# Reading an antibody interface on a GGDEF domain protein

The starting design is an antibody Fv set against the helices and strands of a GGDEF domain-containing protein from Ruminococcus sp. 5_1_39BFAA. All structures and binding outcomes here are computational estimates, and none has been measured. Numbering runs sequentially along each chain.

Target: MILDINNLKQINDRYGHRSGDRLIITAAEYIKKSFGQQGKCYRIGGDEFLVICRSCSEEQTANAVAALQEQIKNETGEKGISLQIAAGYAVQRQEDTAESLFQRADNCMYENKEKMKRACR

Starting design: VH: EVKLVESGGGLVQPGGSLRLSCATSGFTPSRYNMAWVRQPPGKALEWLAFISNRRRGGTTDYSASVKGRFTISRDNSQSILYLQMNTLRAEDSATYYCARSFFFLRLFLYWGQGTLVTVSA VL: QVLMTQTPLSLPVSLGDQASISCRSSQSESELPEINSFEWYLQKPGQSPKLLIYKEFFLASGVPDRFSGSGSGTDFTLKISRVEAEDLGVYYCFQYDGGLATFGGGTKLEIK

Folding the sequences together gives this model.
């Protein structure tokens, strides 16, 4: 599963890097709370995260992602923090290489990110 | 099959310029993060420059040792990664490798064979 | 500037021995709940570097299970449970933290 913080550059540009760093910390806390017991959570870039779960079904993963995105929207919206996280996942298939698995998850995350942009317009 | 082949190395005088090429095949260069790494004869590897994939903006980063003198770039239409090296110094003498990431990660699974650059008077 | 200190610089072994290579970063892990990107590469004589170990899930293709990585914070270890002739070469650790990328100085694994 790949997760990306939306609009981090805009927040850094408008409110400074301290605000962006706090947003990254907040995102990491939500991701770890949601997935830390089920899988291993990684930060793989300034605003990107990776979760690896060896025993998760596709349905469990989809439900957990939807719950995470809703929880962030509700809790950060109440605190006046505009945090949005695009997410994508893939479940390993027999024919997958490690790269093809990550490619499918990244494509899924990118599609989710594009849908979130269109919804804001 | 993924392949990377460096070329453009040779003998050059201090203060001179050289452009290295990395011909790629078996993948679409714009979909991957790519890097240049060098190794002086008998010495350790040194990371030099990075370019992100197109989906992530094609952003570039440089090591302090080469920032301002070297430029990483990518011609996706010809499947070539470049390293433009200006103001060359004797300590820039090394074998230069190009590398492709594991998809969107900064894990370099695929390396070229290297091209030798010698800077001497 | 991040400094990566590998020890030992040279590790002579007999075939079948256990080997342990250490790497220490000058940059401490932040208090953020983050995933450090920390990797091990092998360069055999006359060859390009090859990725050995990245996260437990993604052992590089063709890397035997006798290789393992461990560590936290600033200290990381590569272990080989039974050294084979194909394992000889120079081992590099590598760290990336979003803008700074550094290889360690290398550890030469060689026959005693």
């Amino acid at each position: 599963m790949i997760l990306d913080i939306n609009n981090l550059k805009q927040i850094n540009d408008r409110y400074g890097h301290r605000s962006g760093d706090r947003l990254i910390i907040t995102a990491a806390e939500y991701i770890k709370k949601s997935f830390g017991q089920q899988g291993k959570c990684y930060r793989i870039g300034g605003d990107e995260f990776l979760v690896i779960c060896r025993s998760c079904s596709e349905e469990q993963t989809a439900n957990a992602v939807a719950a995470l995105q809703e929880q962030i929207k509700n809790e950060t919206g109440e605190k006046g923090i505009s945090l949005q996280i695009a997410a994508g996942y893939a479940v390993q298939r027999q024919e997958d290489t490690a790269e093809s698995l990550f490619q499918r998850a990244d494509n899924c995350m990118y599609e989710n990110k594009e849908k979130m942009k269109r919804a804001c317009r | 099959e993924v392949k990377l082949v460096e070329s453009g190395g040779g003998l050059v005088q201090p203060g001179g310029s050289l452009r290295l090429s990395c011909a790629t095949s078996g993948f679409t260069p714009s979909r991957y993060n790519m890097a240049w790494v060098r190794q002086p004869p008998g010495k350790a590897l040194e990371w030099l420059a990075f370019i992100s994939n197109r989906r992530r903006g094609g952003t570039t980063d440089y090591s302090a040792s080469v920032k301002g003198r070297f430029t990483i770039s990518r011609d996706n239409s010809q499947s070539i990664l470049y390293l433009q090296m200006n103001t060359l110094r004797a300590e820039d003498s090394a074998t230069y490798y190009c590398a492709r990431s594991f998809f969107f990660l900064r894990l370099f699974l695929y390396w070229g064979q290297g091209t030798l650059v010698t800077v001497s008077a | 500037q991040v400094l990566m200190t590998q020890t030992p610089l040279s590790l002579p072994v007999s075939l079948g021995d256990q080997a342990s290579i250490s790497c220490r970063s000058s940059q401490s892990e932040s208090e953020l709940p983050e995933i450090n990107s920390f990797e091990w590469y092998l360069q055999k004589p006359g060859q390009s570097p090859k990725l050995l170990i990245y996260k437990e899930f993604f052992l590089a293709s063709g890397v035997p299970d006798r290789f393992s990585g461990s560590g936290s914070g600033t200290d990381f270890t590569l272990k080989i449970s039974r050294v084979e002739a194909e394992d000889l070469g120079v081992y590099y650790c590598f760290q990336y933290d979003g803008g700074l990328a550094t290889f360690g100085g290398g550890t030469k694994l060689e026959i005693k």

In the heavy chain, R55 and R56 of CDR-H2 form salt bridges with target D106, and R56 also reaches target E48. CDR-H3 pairs R100 with target E99 and lays phenylalanines around target F102. Light CDR-L1 and CDR-L2 meet the target strand running from K40 to R43. Each variant is built on the best design so far, called the template.

## 1. Heavy 55, light 33 and 56

The predicted affinity conferred by heavy R55->Y + light P33->L + light E56->W trails far behind the template's. Heavy R55 had bridged to target D106, hydrogen-bonded to N107 and rested on Y110, while light E56 paired with target K40. Light P33 only grazed the target. The variant cannot be placed reliably, so its contacts are unknown, but the lost charge pairs are plausible causes.

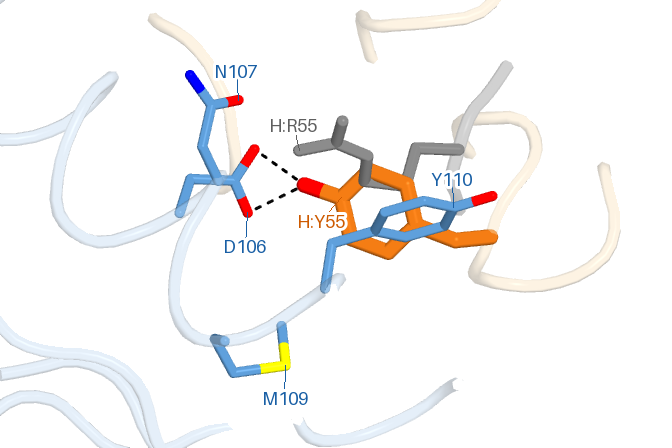
Heavy R55->Y near target D106, N107, M109 and Y110, with the old side chain gray, the new one orange and target residues blue. Only one of the repeated predictions is pictured each time, with dashes for its possible hydrogen bonds; some don't hold up in repeat predictions, and the text doesn't count them.

## 2. Heavy 55, light 58

In silico, heavy R55->L + light F58->M should sharply lower affinity. Again no dependable binding geometry emerges. Leucine cannot supply arginine's charge or hydrogen bonds, and methionine replaces a ring that lay against target I52 and A98. Either could matter.

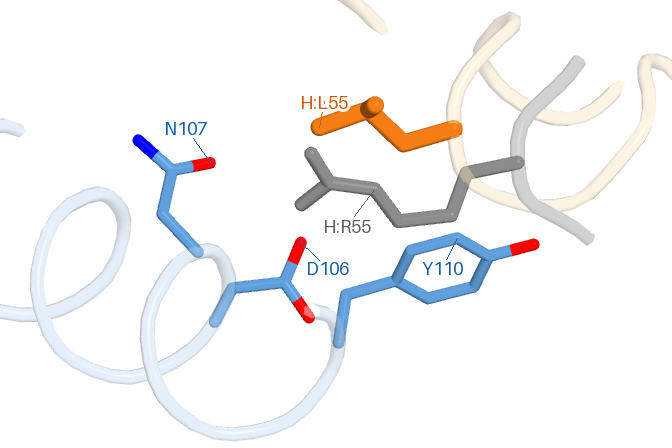
Heavy R55->L beside target D106, N107 and Y110.

## 3. Heavy 103, light 35

Against the template, heavy F103->V + light I35->D likely wins on binding. Light I35 lay along target C41, Y42 and R43. Aspartate forms a salt bridge with target K32, contacts K40 and Y42, and hydrogen-bonds to the C41 backbone, so it seems suited to this lysine-flanked strand. Heavy V103 keeps target Q103 but gives up F102. Both mutations enter the template, their contributions unseparated.

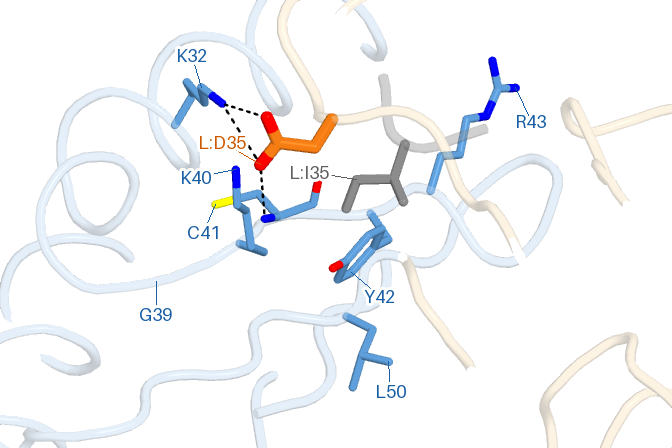
Light I35->D with target K32, the stretch G39 to R43, and L50.

## 4. Light 56 and 57

Light E56->G + light F57->H, when placed in the template, leaves predicted binding about where it was. By now light E56 only brushes target K40, so glycine presumably sacrifices little. Histidine keeps the old ring's contact with target K40 but loses R54. The template stays.

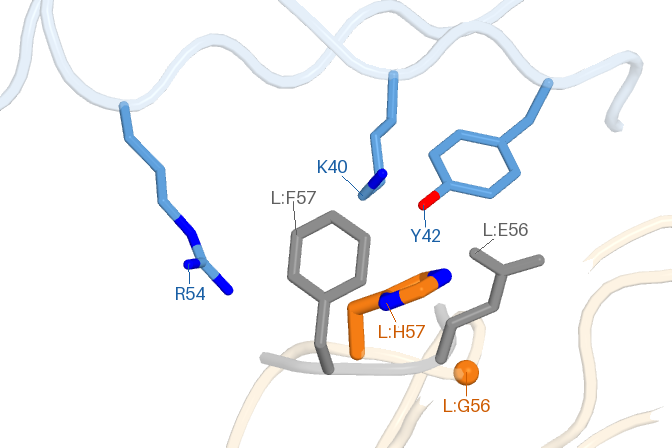
Light E56->G + light F57->H near target K40, Y42 and R54.

## 5. Heavy 102, light 34

Heavy F102->L + light E34->L is likely an improvement. Light E34 lay against target Y42 and R43, whereas leucine reaches A28, C41 and F49 while keeping R43. This largely nonpolar patch between helix and sheet plausibly prefers a hydrocarbon side chain. Heavy L102 retains target E99 and F102 and adds A98. Either mutation may contribute, and both are carried forward.

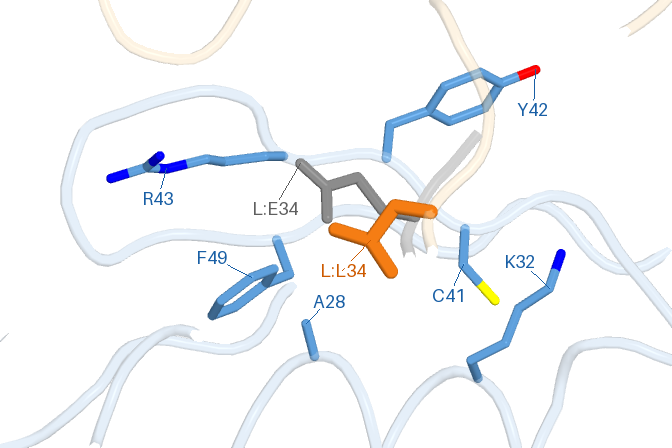
Light E34->L among target A28, K32, C41, Y42, R43 and F49.

## 6. Light 36 and 97

Compared with the template, the binder carrying light N36->D + light D97->L shows essentially no change in predicted affinity. Light 36 skims target Y42 with either side chain, and light 97, in CDR-L3, makes no lasting contact. Both seem too peripheral to matter much, and neither mutation is kept.

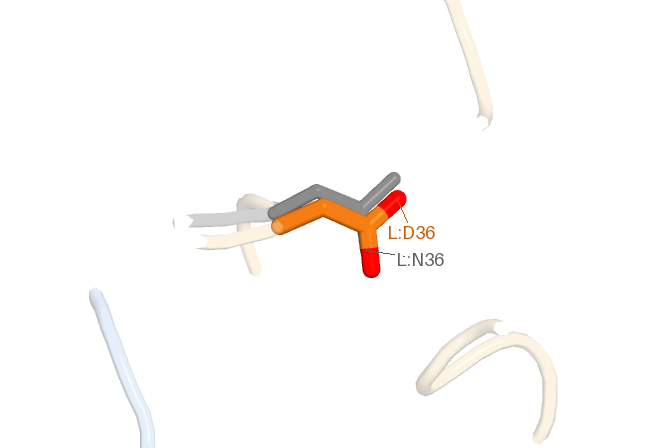
Light N36->D, with no target residue near enough to draw.

## 7. Heavy 31, 100 and 102

The modelled affinity conferred by heavy R31->K + heavy R100->E + heavy L102->F falls far below the template's. Heavy 31 stays off the target, and heavy 102 touches the same residues as before. The likeliest culprit is heavy E100, which replaces a salt bridge to target E99 with a nearby like charge. Heavy F104 also loses target I2 and F102.

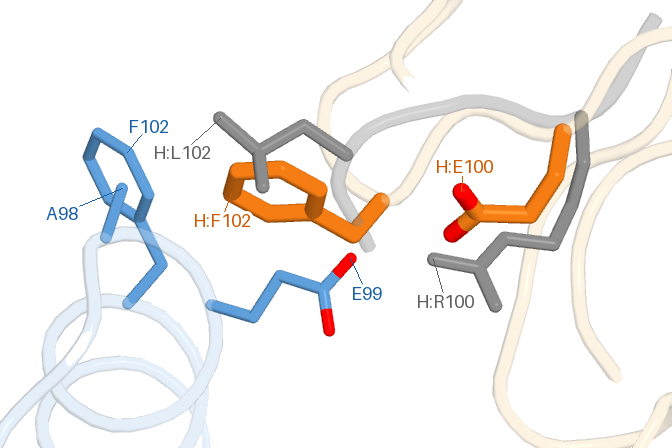
Heavy R100->E + heavy L102->F beside target A98, E99 and F102.

## 8. Heavy 100 and 104, light 56

In silico, heavy R100->V + heavy F104->R + light E56->T should greatly weaken binding. Valine abandons the bridge to target E99. Heavy F104 had contacted target I2, I44, F102 and D106. Arginine there loses I44 and F102 but bridges to E48 and D106, while heavy R56 loses its own D106 bridge. The new charge pairs apparently cannot repay these losses. Light 56 gives up only a faint contact with target Y42.

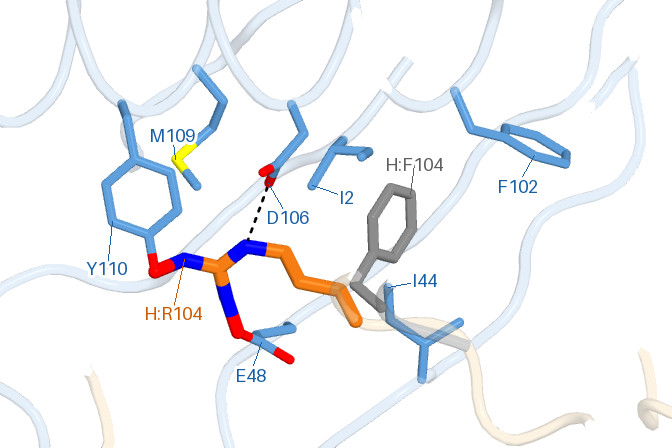
Heavy F104->R among target I2, I44, E48, F102, D106, M109 and Y110.

## 9. Heavy 105, light 37

Against the template, heavy L105->R + light S37->D likely loses on binding. Heavy L105 rested on target F102, but arginine finds no stable partner, and neighboring heavy F104 slips off target I2 and F102. Light 37 contacts target Y42 either way, which suggests that disturbed nonpolar packing in CDR-H3 is the cost.

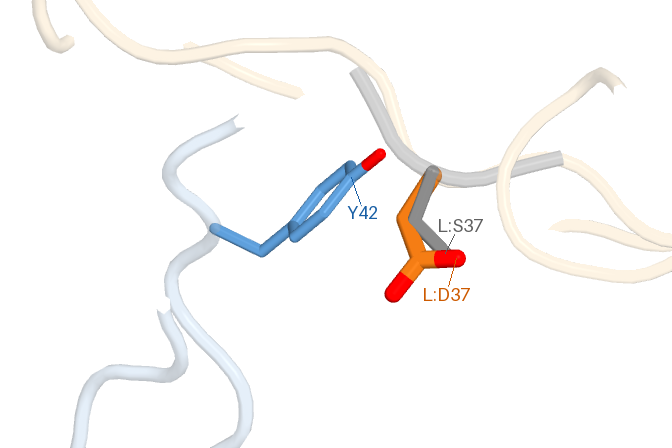
Light S37->D next to target Y42.

## 10. Heavy 104 and 109

Heavy F104->Y + heavy L109->R, when placed in the template, shifts predicted binding unfavorably. Tyrosine hydrogen-bonds to target Q103 and D106 but leaves I2, I44 and F102. Like arginine earlier, it seems drawn away from the hydrophobic patch by polar partners. Heavy R109 also loses leucine's contact with target E99, despite its complementary charge.

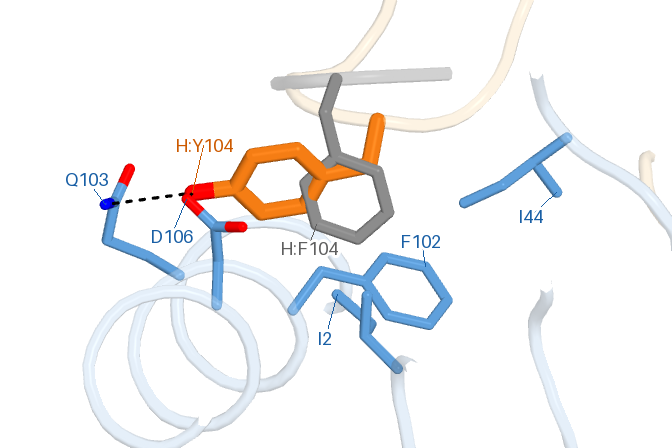
Heavy F104->Y with target I2, I44, F102, Q103 and D106.

## 11. Heavy 33, light 31 and 33

Heavy N33->Y + light E31->R + light P33->D is likely an improvement. Light P33 lay against target A28 and E29. Aspartate takes over the salt bridge to target K32 from light D35 and adds a backbone hydrogen bond to that lysine. Heavy Y33 just reaches target E48, and light 31 remains unengaged. Elsewhere, heavy L105 contacts target I44 and heavy R106 hydrogen-bonds to its backbone. The benefit may therefore be partly indirect, and all three mutations join the template.

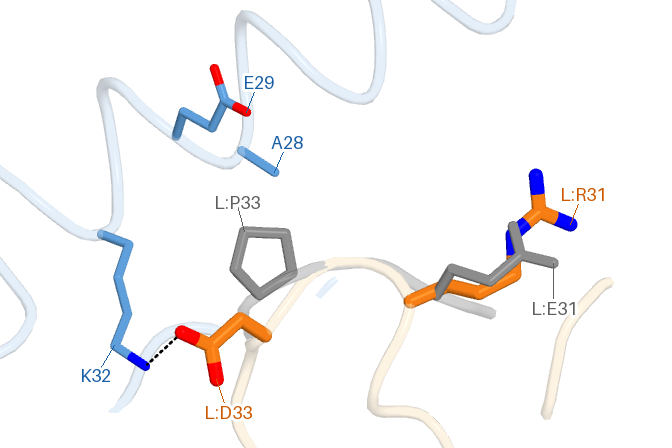
Light E31->R + light P33->D near target A28, E29 and K32.

## 12. Heavy 106, light 35

Compared with the template, the binder carrying heavy R106->Y + light D35->G shows a predicted loss of affinity. Tyrosine merely grazes target I44, without arginine's hydrogen bond. Glycine preserves main-chain pairing with target C41 but loses aspartate's side-chain hydrogen bond and its contacts with K40 and Y42. Either loss could explain the decline.

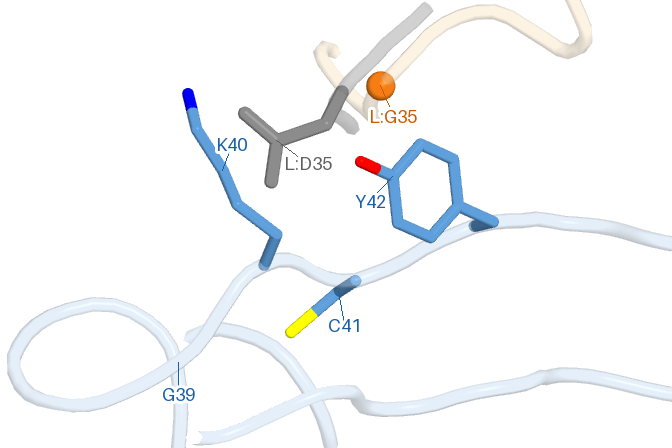
Light D35->G alongside target G39, K40, C41 and Y42.

## 13. Heavy 55 and 106

The computed affinity conferred by heavy R55->Y + heavy R106->T lags far behind the template's. Neither new side chain holds the target, so the links to target D106, N107, Y110 and the I44 backbone from these positions vanish. Every variant replacing heavy R55 fares very poorly, which implicates that arginine, although it is never mutated alone.

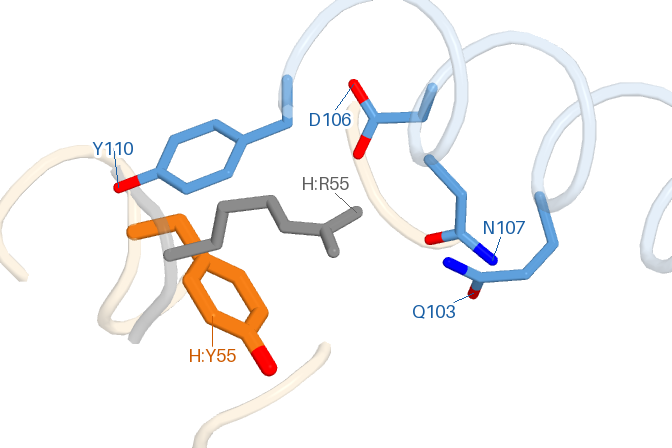
Heavy R55->Y near target Q103, D106, N107 and Y110.

## 14. Heavy 109, light 54

In silico, heavy L109->F + light Y54->L should lower affinity steeply. Heavy 109 still contacts target E99. Light Y54, a framework residue, had packed against target F102, which leucine scarcely reaches. Heavy L102 and V103 also lose target A98 and E99, respectively. The tyrosine may support this part of the interface, though the bulkier heavy F109 could also disturb it.

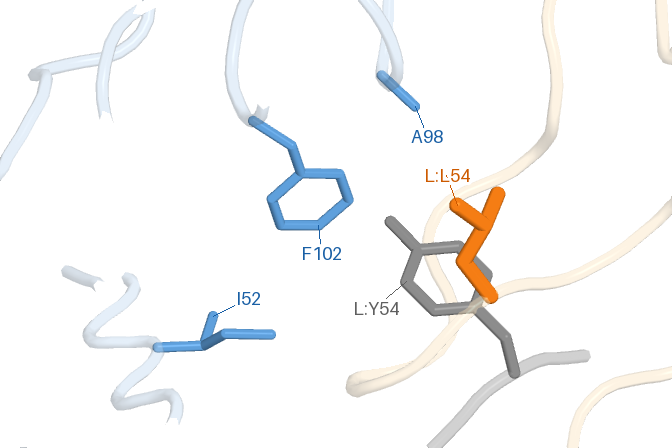
Light Y54->L with target I52, A98 and F102.

## The final design and what the target favors

The best design is variant 11, predicted with a confident interface to bind far better than the start. It carries heavy N33->Y + F102->L + F103->V and light E31->R + P33->D + E34->L + I35->D.

Final design: VH: EVKLVESGGGLVQPGGSLRLSCATSGFTPSRYYMAWVRQPPGKALEWLAFISNRRRGGTTDYSASVKGRFTISRDNSQSILYLQMNTLRAEDSATYYCARSLVFLRLFLYWGQGTLVTVSA VL: QVLMTQTPLSLPVSLGDQASISCRSSQSESRLDLDNSFEWYLQKPGQSPKLLIYKEFFLASGVPDRFSGSGSGTDFTLKISRVEAEDLGVYYCFQYDGGLATFGGGTKLEIK

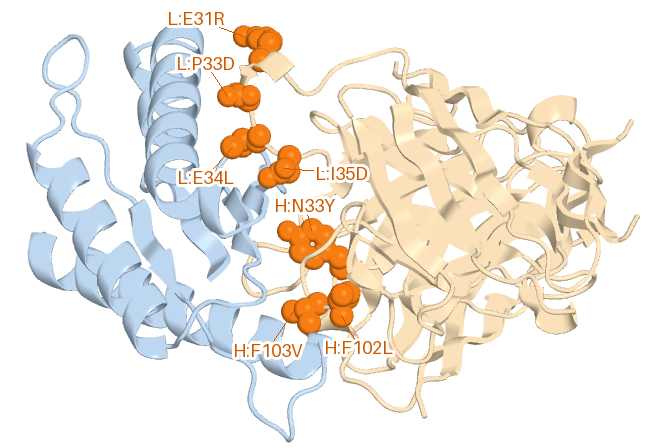
The whole final complex, with the target pale blue, the binder pale orange and side chains that differ from the start as orange spheres.

Because mutations come in groups, preferences at single positions remain inferences. The predictions favor arginines facing the target's acidic residues: heavy R55 at D106, heavy R56 at E48 and D106, and heavy R100 at E99. Around target I44 and F102, they favor nonpolar heavy L102, F104 and L105, with the ring of light Y54 alongside and heavy R106 bonding to the I44 backbone.

In CDR-L1, they favor aspartate at light 33 for target K32, leucine at light 34 for the patch around target A28 and F49, and aspartate at light 35 along the target's C41 strand. Light 36, 56, 57 and 97 appear to tolerate some change. The predictions disfavor removing the arginines at heavy 55, 100 and 106, placing an acid beside target E99, putting polar groups at heavy 104 or 105, and trimming light D35 or Y54.